The target is a KTSC domain-containing protein from Alphaproteobacteria. The binder's site lies mainly on its C-terminal strands and loops, which present both hydrophobic and acidic side chains, and reaches one nearby helix.

Target sequence: MKKTLFAVFALSLVAFDAHAISRHDIAGMSCSHVQGIVRAEGAAILRYPSPRNPSLTLYDRFVAHGGYCQIDEEAVAFFVPTADTASCAVLKCQPRIFQPFGDD

The binder is an antibody Fv. Its heavy and light chains are marked HC and LC, and residues without a chain label belong to the target. Numbering runs sequentially along each chain rather than following an antibody scheme.

Starting design: VH: EVQLVQSGGGLVKPGGSLRLSCAASGITLSSYRMSWVRQAPGKGLEWVSVIRSSGSTKYADSVKGRFTISRDNSKNTLYLQMNSLRAEDTAVYYCARPPTRYVSSDNLGYWGQGTLVTVSS VL: DIQMTQSPSSLSASVGDRVTITCRASQSIGAYLNWYQQKPGKAPKLLIYAASLLQSGVPSRFSGSGSETEFTLTISSLHPDDFATYYCQQSDSGPPTTFGQGTKVEIK

Co-folded model of the target and the binder:
């Protein structure tokens, strides 16, 4: 009975890990704290005030590395505001054919 | 495993020519922004040239008109053709690329082993 | 062209010391700054990119900070393997990218 309950609980935890994603309001966090969250969790939703309009909350999915991106995507640097810097670097998945303006 | 294996260095007289090669494995070279960076003996790093995935190229002013960066996609190999060589071109030459194919900057995550070019009479 | 000036040019330190190296850009480069380590006879190794992102496989005792014109590389507790020359590089708008002159970290 106890062994059966452990097996069911363990299988339930494994089954849910693939789809869980945490959401974090980062305006009050340091850059190192934000980066630590993303690194520890693999992927996270970060919510932050828009630099141009601070009353607007922006959000997106950020990743620890390219392994959390689709096969046709790459992890690229993106900058979010945090308590200690306006330019905290995090990684965001982008399509491999995407070229930002100004590359040439 | 990604490797950049360089060849083609050596001793050459002023005014001479030399072609450096950088053979890639583990990646499709033409998908990456590929760079040449050089280092004179006892000196710091100096960017030389880049070829983008689009095929567009750029050069440092010190080598413009004398050096040509190119690639051969069938051989998965990057080249630097160096003409009208000067003593000031004496350096270890490195090929390098970013960790990812998306490039908004030149963060050089992978480097070849370096090839010495000596320009001397 | 954007000039990158590192400070100091060299330093002597002991194993376990905290080491800080600074890099100044002649104009704002946002956070488009990279740090490299180079040992004699070896190719440079990328440590930090985008001012503060740690490259895969780089020990967590390395960290980077700064934006606009002032940047630092910190080694929180120096290891014997960390005696090397360190270079910053601006990569703001593509070529020409420029490197700092280097900082040599020597054993005391």
């Amino acid at each position: 009975m106890k062994k059966t309950l452990f097996a069911v609980f363990a299988l339930s935890l494994v089954a849910f890990d693939a789809h869980a994603i945490s959401r974090h309001d980062i305006a009050g966090m340091s850059c190192s704290h934000v980066q630590g969250i993303v690194r520890a969790e693999g992927a996270a939703i970060l919510r932050y005030p828009s630099p141009r309009n601070p009353s607007l909350t922006l959000y997106d999915r950020f990743v620890a590395h390219g392994g959390y991106c689709q096969i046709d995507e790459e992890a690229v640097a993106f900058f979010v505001p945090t308590a200690d810097t306006a330019s905290c670097a995090v990684l965001k998945c982008q399509p491999r054919i995407f070229q930002p303006f100004g590359d040439d | 495993e990604v490797q950049l294996v360089q060849s083609g260095g050596g001793l050459v007289k002023p005014g001479g020519s030399l072609r450096l090669s950088c053979a890639a494995s583990g990646i499709t070279l033409s998908s990456y922004r590929m760079s040449w960076v050089r280092q004179a003996p006892g000196k710091g790093l100096e960017w030389v040239s880049v070829i983008r995935s689009s095929g567009s190229t750029k050069y440092a002013d010190s080598v413009k008109g004398r050096f040509t960066i190119s690639r051969d996609n069938s051989k998965n190999t990057l080249y630097l053709q160096m003409n009208s060589l000067r003593a000031e071109d004496t350096a270890v030459y490195y090929c390098a690329r970013p960790p990812t194919r998306y490039v908004s900057s030149d963060n050089l995550g992978y480097w070849g082993q370096g090839t010495l070019v000596t320009v001397s009479s | 062209d954007i000039q990158m000036t590192q400070s100091p040019s060299s330093l002597s330190a002991s194993v376990g010391d905290r080491v800080t190296i600074t890099c100044r850009a002649s104009q704002s480069i946002g956070a488009y700054l990279n740090w490299y380590q180079q040992k004699p006879g070896k190719a440079p190794k990328l440590l930090i990119y985008a001012a503060s992102l740690l490259q895969s496989g780089v020990p967590s005792r390395f960290s980077g900070s700064g934006s606009e014109t002032e940047f630092t590389l910190t080694i929180s507790s120096l290891h014997p393997d960390d005696f090397a020359t360190y270079y910053c590089q601006q990569s703001d708008s593509g070529p020409p990218t420029t490197f700092g002159q280097g900082t040599k970290v020597e054993i005391k």

All structures and binding outcomes here are predictions, with no affinity measurements behind them.

At the start, CDR-H1 and CDR-H2 meet Gln99, Asp103 and Asp104 in the target's tail. CDR-H3 lies against Glu74, Val76 and Arg96, while the light chain covers Phe79, Ala89 and Leu91 and reaches Gln35 on the helix. Each mutant is made from, and compared with, the best design so far, called the baseline.

Q: What happens when HC S53D and LC L53I are made together?

A: The mutant scores below the baseline and is set aside. HC Ser53 in CDR-H2 hydrogen-bonds to Gln99, and LC Leu53 in CDR-L2 rests against Ala89 and Leu91. One edit adds negative charge near an acidic tail, and the other moves a side-chain branch closer to the backbone. The mutant cannot be placed reliably, and either edit could be responsible.

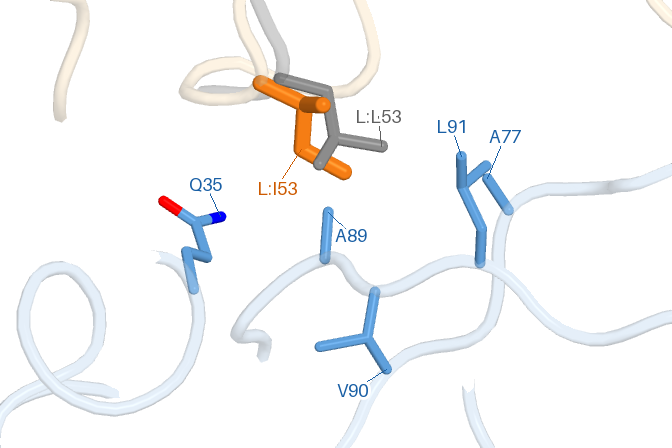
LC L53I overlaid on the earlier pose near Ala89 and Leu91, with the old side chain gray, the new one orange and target residues blue. Only one of the repeated predictions is pictured each time, with dashes for its possible hydrogen bonds; the description keeps to bonds found in a majority of the models.

Q: How does the pair HC R101Y and LC S52F fare?

A: It is predicted to destabilize the complex. HC Arg101 in CDR-H3 forms a salt bridge with Glu74, though it also lies close to the like-charged Arg96. LC Ser52 in CDR-L2 hydrogen-bonds to Gln35. Aromatic rings remove the charge at one position and the small hydroxyl at the other, but no dependable pose shows which matters.

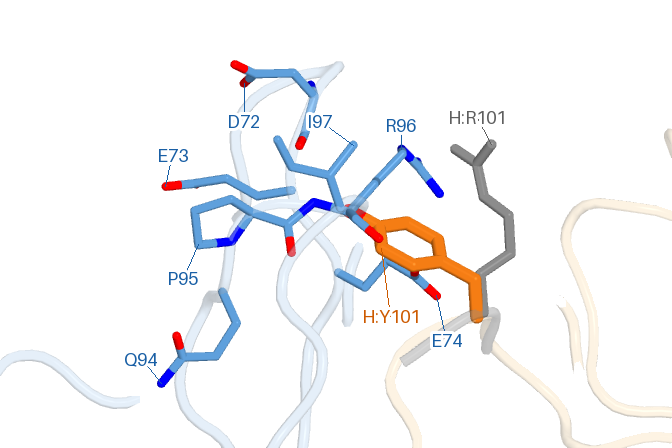
HC R101Y overlaid on the earlier pose near Glu74, Arg96 and Ile97.

Q: What does LC S52L do on its own?

A: This mutant scores below the baseline, and its position on the target is uncertain. Leucine's side chain cannot make the serine's hydrogen bond to Gln35 and needs more room, so either polarity or size may be the problem.

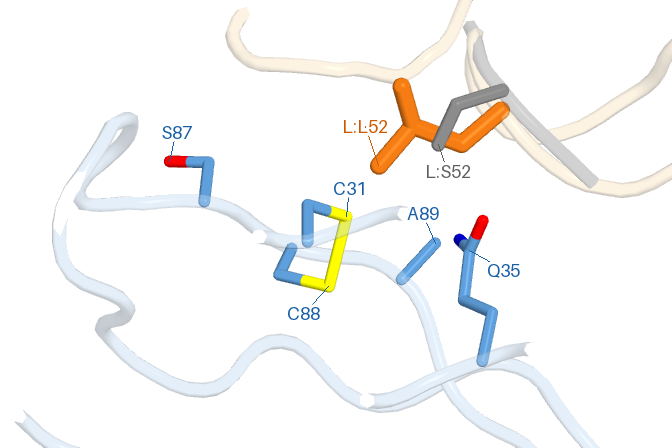
LC S52L overlaid on the earlier pose near Gln35 and Ala89.

Q: What is the effect of HC S105T?

A: The edit is predicted to stabilize the complex and joins the baseline. HC Ser105 in CDR-H3 has no steady partner, whereas threonine, with its extra methyl group, grazes Ala77 and Phe79. Meanwhile, HC Arg33 loses its hydrogen bond to the Asp103 backbone, and HC Arg52 loses its salt bridge with Asp104. The faint new contact does not clearly account for the gain.

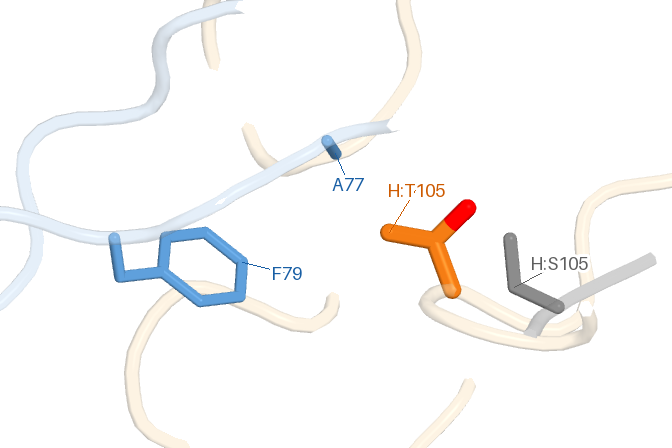
HC S105T beside Ala77 and Phe79.

Q: How does LC S52R compare with the baseline?

A: It scores far below, without a trustworthy pose. Arginine can donate hydrogen bonds, yet it does not stand in for the serine facing Gln35. Phenylalanine, leucine and arginine are all much larger than serine, which suggests that space here is limited.

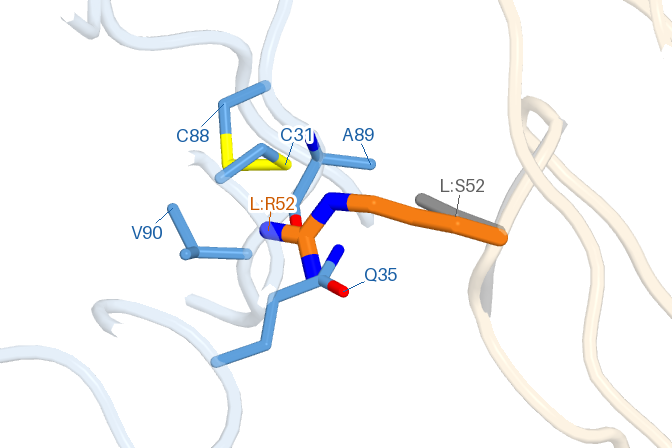
LC S52R overlaid on the earlier pose near Gln35, Ala89 and Val90.

Q: What follows from HC R101T?

A: The mutant scores far above the baseline and replaces it. In the outgoing baseline, HC Arg101 lies against Arg96 and hydrogen-bonds to its backbone. Threonine instead hydrogen-bonds to Glu74 through both backbone and side chain, bonds to the Ile97 backbone and packs against Ile97. Elsewhere, HC Ser53 and HC Ser54 gain bonds to the Asp103 backbone, and HC Thr105 settles onto Phe79. A compact side chain with both a hydroxyl and a methyl probably fits better here, while removing a positive charge from beside Arg96.

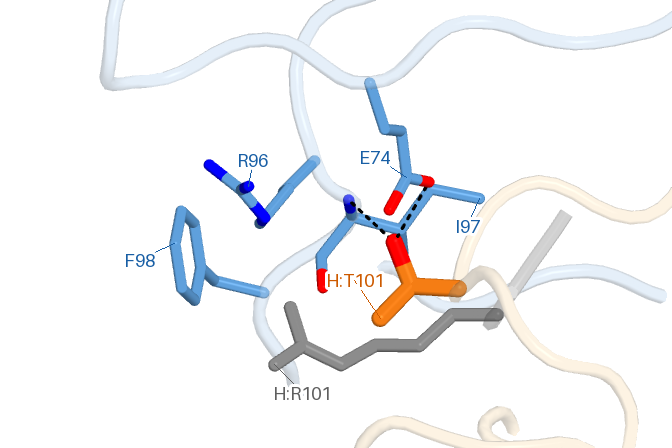
HC R101T among Glu74, Arg96 and Ile97.

Q: What does HC S53D do as a single edit?

A: It is predicted to destabilize the complex greatly. HC Ser53 now hydrogen-bonds to both the backbone and side chain of Asp103. The mutant has no reliable pose, but aspartate would replace a hydrogen-bond donor with a negative charge beside Asp103 and Asp104, making repulsion a likely cause.

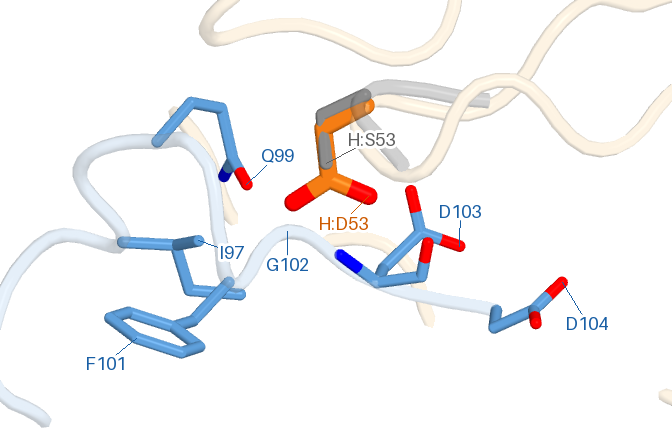
HC S53D overlaid on the earlier pose near Gln99, Asp103 and Asp104.

Q: Where does HC S56R leave the design?

A: The mutant scores level with the baseline, which stays unchanged. This CDR-H2 position trades serine's hydrogen bond to Asp104 for a salt bridge, while HC Thr105 loses its packing on Phe79. A salt bridge to a solvent-facing tail may simply be worth little more than the bond it replaces.

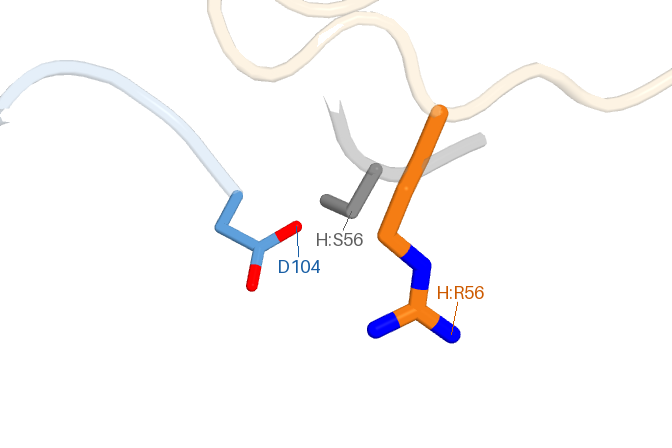
HC S56R beside Asp104.

Q: What about HC S31G?

A: Predicted stability is about the same, and the edit is not kept. HC Ser31 in CDR-H1 only brushes Ile97 and Gln99, and glycine makes no steady contact. HC Thr101 gains packing on Arg96, while HC Ser104 and LC Tyr49 lose contacts with Ala77 and HC Thr105 loses Phe79. The serine side chain seems to contribute little.

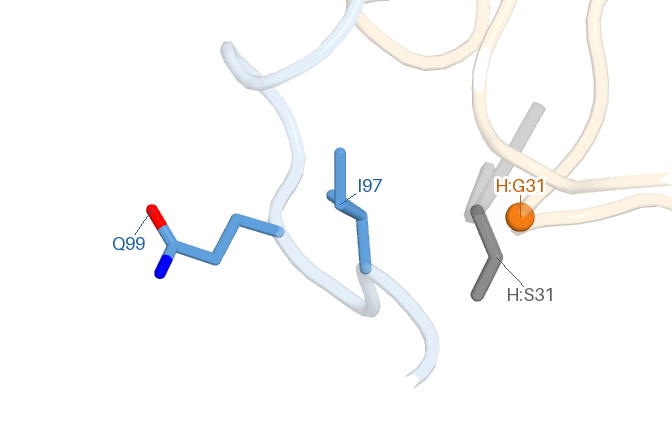
HC S31G near Ile97 and Gln99.

Q: How does the complex respond to LC A50L?

A: Strong destabilization is predicted. LC Ala50 in CDR-L2 sits against Phe79, and with leucine there the binder finds no convincing placement. Both side chains are hydrophobic, so the likely difficulty is size: a methyl group may already fill the available space.

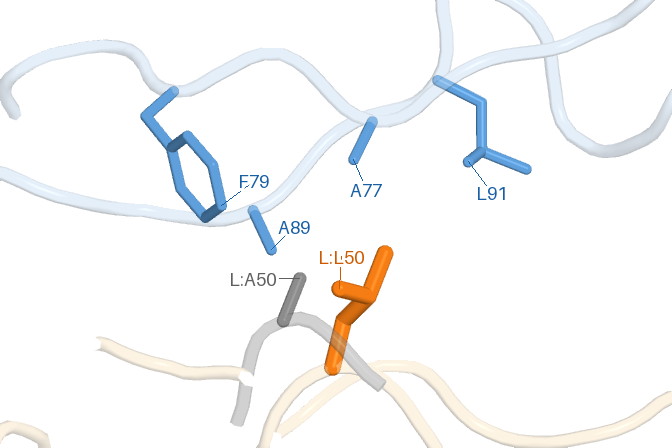
LC A50L near Ala77, Phe79, Ala89 and Leu91.

Q: What comes of HC Y102G?

A: This mutant scores far below the baseline, and its pose is uncertain. HC Tyr102 in CDR-H3 packs against Val76, Gln94 and Ile97 while its backbone hydrogen-bonds to Glu74. Glycine removes the ring and makes the loop more flexible, so both packing and loop shape probably suffer.

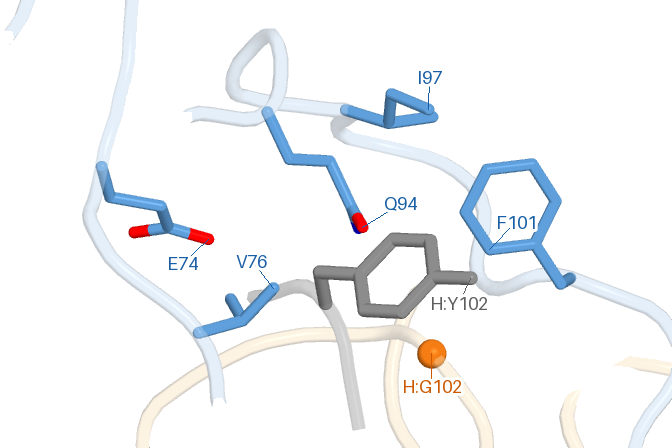
HC Y102G near Glu74, Val76, Gln94 and Ile97.

Q: What happens when HC R52Y is combined with HC T101S?

A: Together they are predicted to destabilize the complex greatly. HC Arg52 in CDR-H2 lies along Asp103 and Asp104, and tyrosine removes its complementary charge. Serine at HC 101 keeps the hydroxyl used for hydrogen bonding but lacks the methyl that may support packing on Ile97. No reliable pose emerges, and the effects cannot be separated.

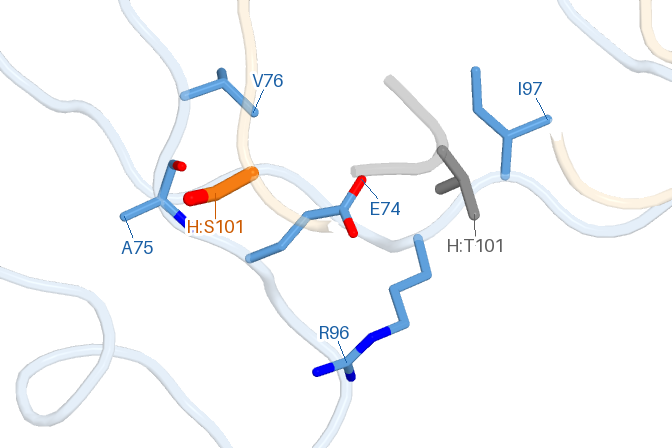
HC T101S overlaid on the earlier pose near Glu74, Arg96 and Ile97.

Q: How does HC T101D fare?

A: It scores far below the baseline. The binder shifts, and aspartate leaves the threonine's partners, Glu74 and Ile97, to pack on His65 and form a backbone hydrogen bond with Gly66. HC Val103 and LC Leu53 pick up new contacts, but CDR-H2 loses contacts with Asp103 and Asp104. Repulsion from Glu74 is a plausible cause of the move.

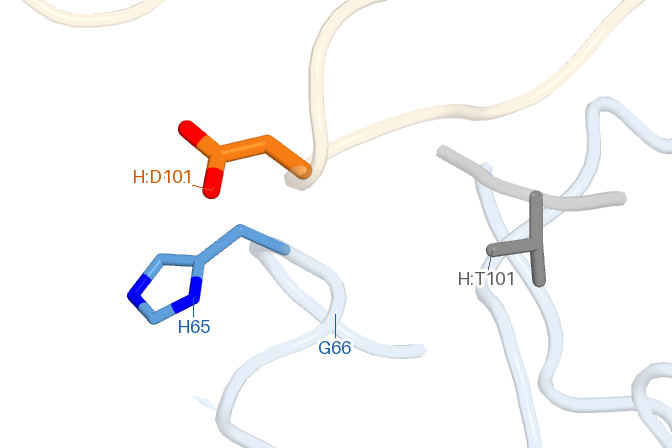
HC T101D near His65 and Gly66, with the old binder overlaid on the new pose.

Q: What does HC T100Y do?

A: The prediction is a large loss of stability. HC Thr100 in CDR-H3 nestles against Glu74 and Val76. The tyrosine mutant cannot be positioned with confidence, perhaps because a large ring does not fit where the short, branched side chain does.

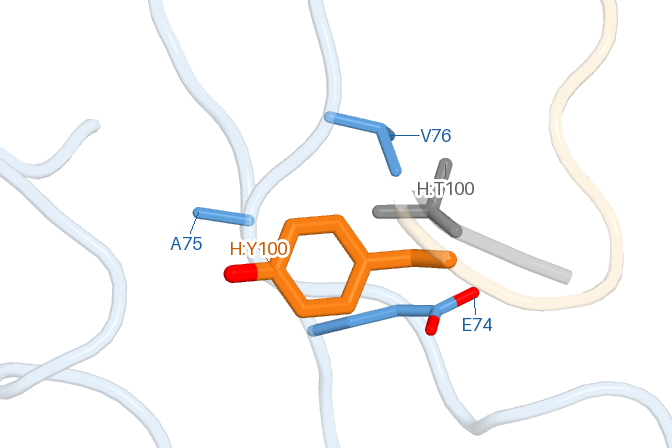
HC T100Y overlaid on the earlier pose near Glu74, Ala75 and Val76.

Q: What is the result of HC L29F?

A: The mutant scores on a par with the baseline and is not carried forward. Neither leucine nor phenylalanine at this CDR-H1 position steadily touches the target. HC Ser54 loses its bond to the Asp103 backbone and HC Thr105 its packing on Phe79, with little apparent cost.

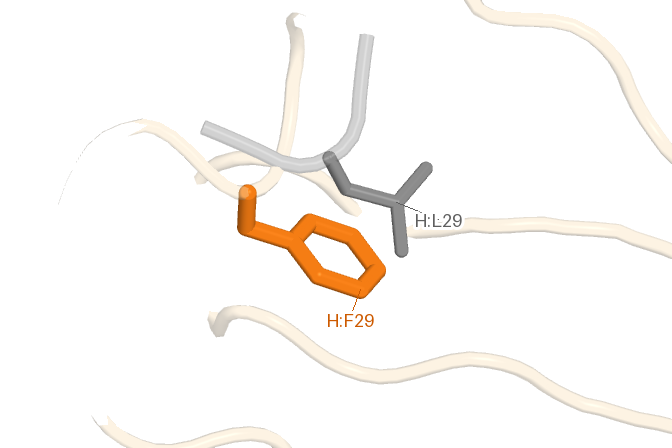
HC L29F, with no target residue close enough to be drawn.

Q: How does LC Y49P affect the complex?

A: It is predicted to be strongly destabilizing. LC Tyr49, a framework residue just before CDR-L2, covers Ala77 and Leu91, whereas proline makes no steady contact. The pose shifts, and although HC Tyr32 gains a hydrogen bond to Arg96, HC Thr100 and HC Thr101 lose contacts with Glu74 and HC Ser54 with Asp103. Both the missing ring and proline's constrained backbone could contribute.

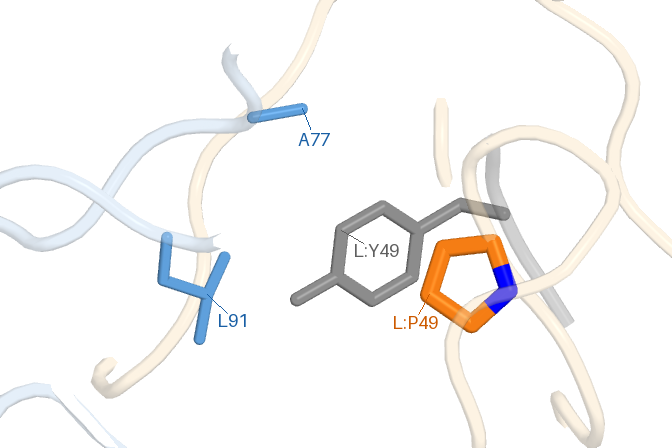
LC Y49P near Ala77 and Leu91.

Q: What changes with HC T100N?

A: The mutant scores far below the baseline. Asparagine keeps none of threonine's packing on Glu74 and Val76. The binder moves, losing the HC Thr101 backbone bond to Glu74 and the bonds from HC Ser53 and HC Ser54 to the Asp103 backbone. Since both a bulky ring and a modest amide fare poorly, threonine's particular branched shape probably matters.

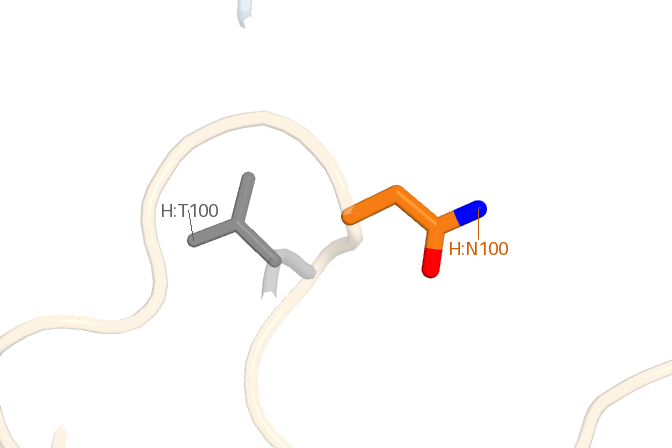
HC T100N with the old binder overlaid on the new pose and no target residue near enough to be drawn.

Q: What do LC A31G and LC G94K do together?

A: They are predicted to stabilize the complex, and both are kept. LC Ala31 in CDR-L1 packs on Phe79 and Ser87, which glycine only skims. At LC 94 in CDR-L3, neither glycine nor lysine has a steady target partner. HC Ser54 loses its bond to the Asp103 backbone, and HC Thr105 its packing on Phe79. These contacts do not explain the gain, and neither edit can be credited alone.

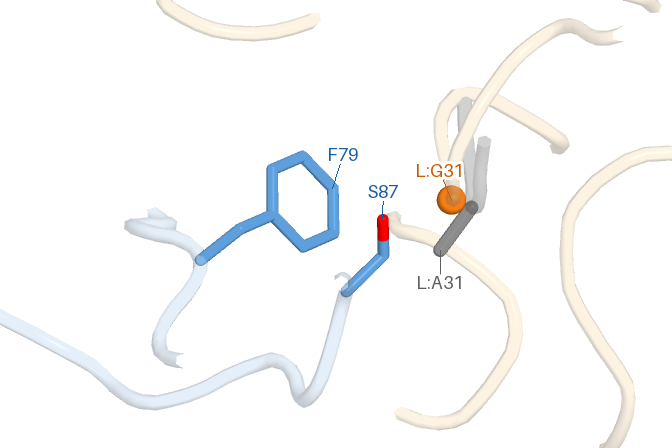
LC A31G beside Phe79 and Ser87.

The best design overall carries HC R101T, HC S105T, LC A31G and LC G94K. It scores far above the starting design, and its modelled interface is moderately confident.

Final design: VH: EVQLVQSGGGLVKPGGSLRLSCAASGITLSSYRMSWVRQAPGKGLEWVSVIRSSGSTKYADSVKGRFTISRDNSKNTLYLQMNSLRAEDTAVYYCARPPTTYVSTDNLGYWGQGTLVTVSS VL: DIQMTQSPSSLSASVGDRVTITCRASQSIGGYLNWYQQKPGKAPKLLIYAASLLQSGVPSRFSGSGSETEFTLTISSLHPDDFATYYCQQSDSKPPTTFGQGTKVEIK

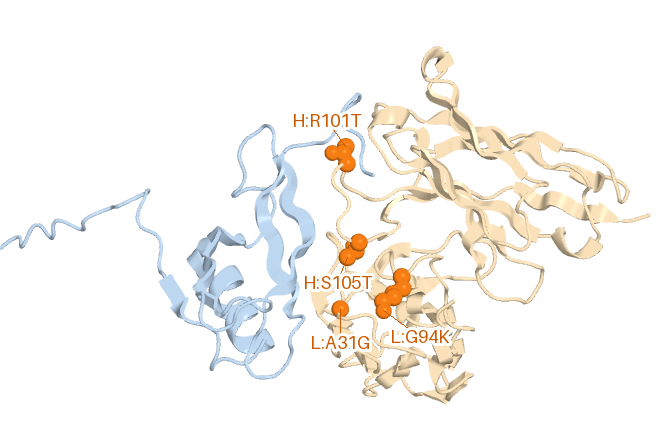
The final complex, with the target pale blue, the binder pale orange and side chains that differ from the start as orange spheres.

The predictions favor a close fit between CDR-H3 and the surface formed by Glu74, Val76 and Ile97. Threonine suits HC 100, where tyrosine and asparagine do not, and an aromatic ring suits HC 102. At HC 101, threonine supplies both hydrogen bonding and packing, and is favored over long, positive arginine or negative aspartate. Threonine is also preferred to serine at HC 105, though its contact with Phe79 comes and goes.

Against Asp103 and Asp104, the favored design presents HC Arg33, HC Arg52 and the hydroxyls of HC Ser53, HC Ser54 and HC Ser56. Negative charge at HC 53 is best avoided, while added positive charge at HC 56 brings no predicted gain.

On the light chain, the predictions favor LC Tyr32 and a small LC Ala50 against Phe79, LC Tyr49 and LC Leu53 over the patch of Ala77, Ala89 and Leu91, and a small, polar LC Ser52 facing Gln35. They disfavor proline at LC 49 and extra bulk at LC 50 or LC 52.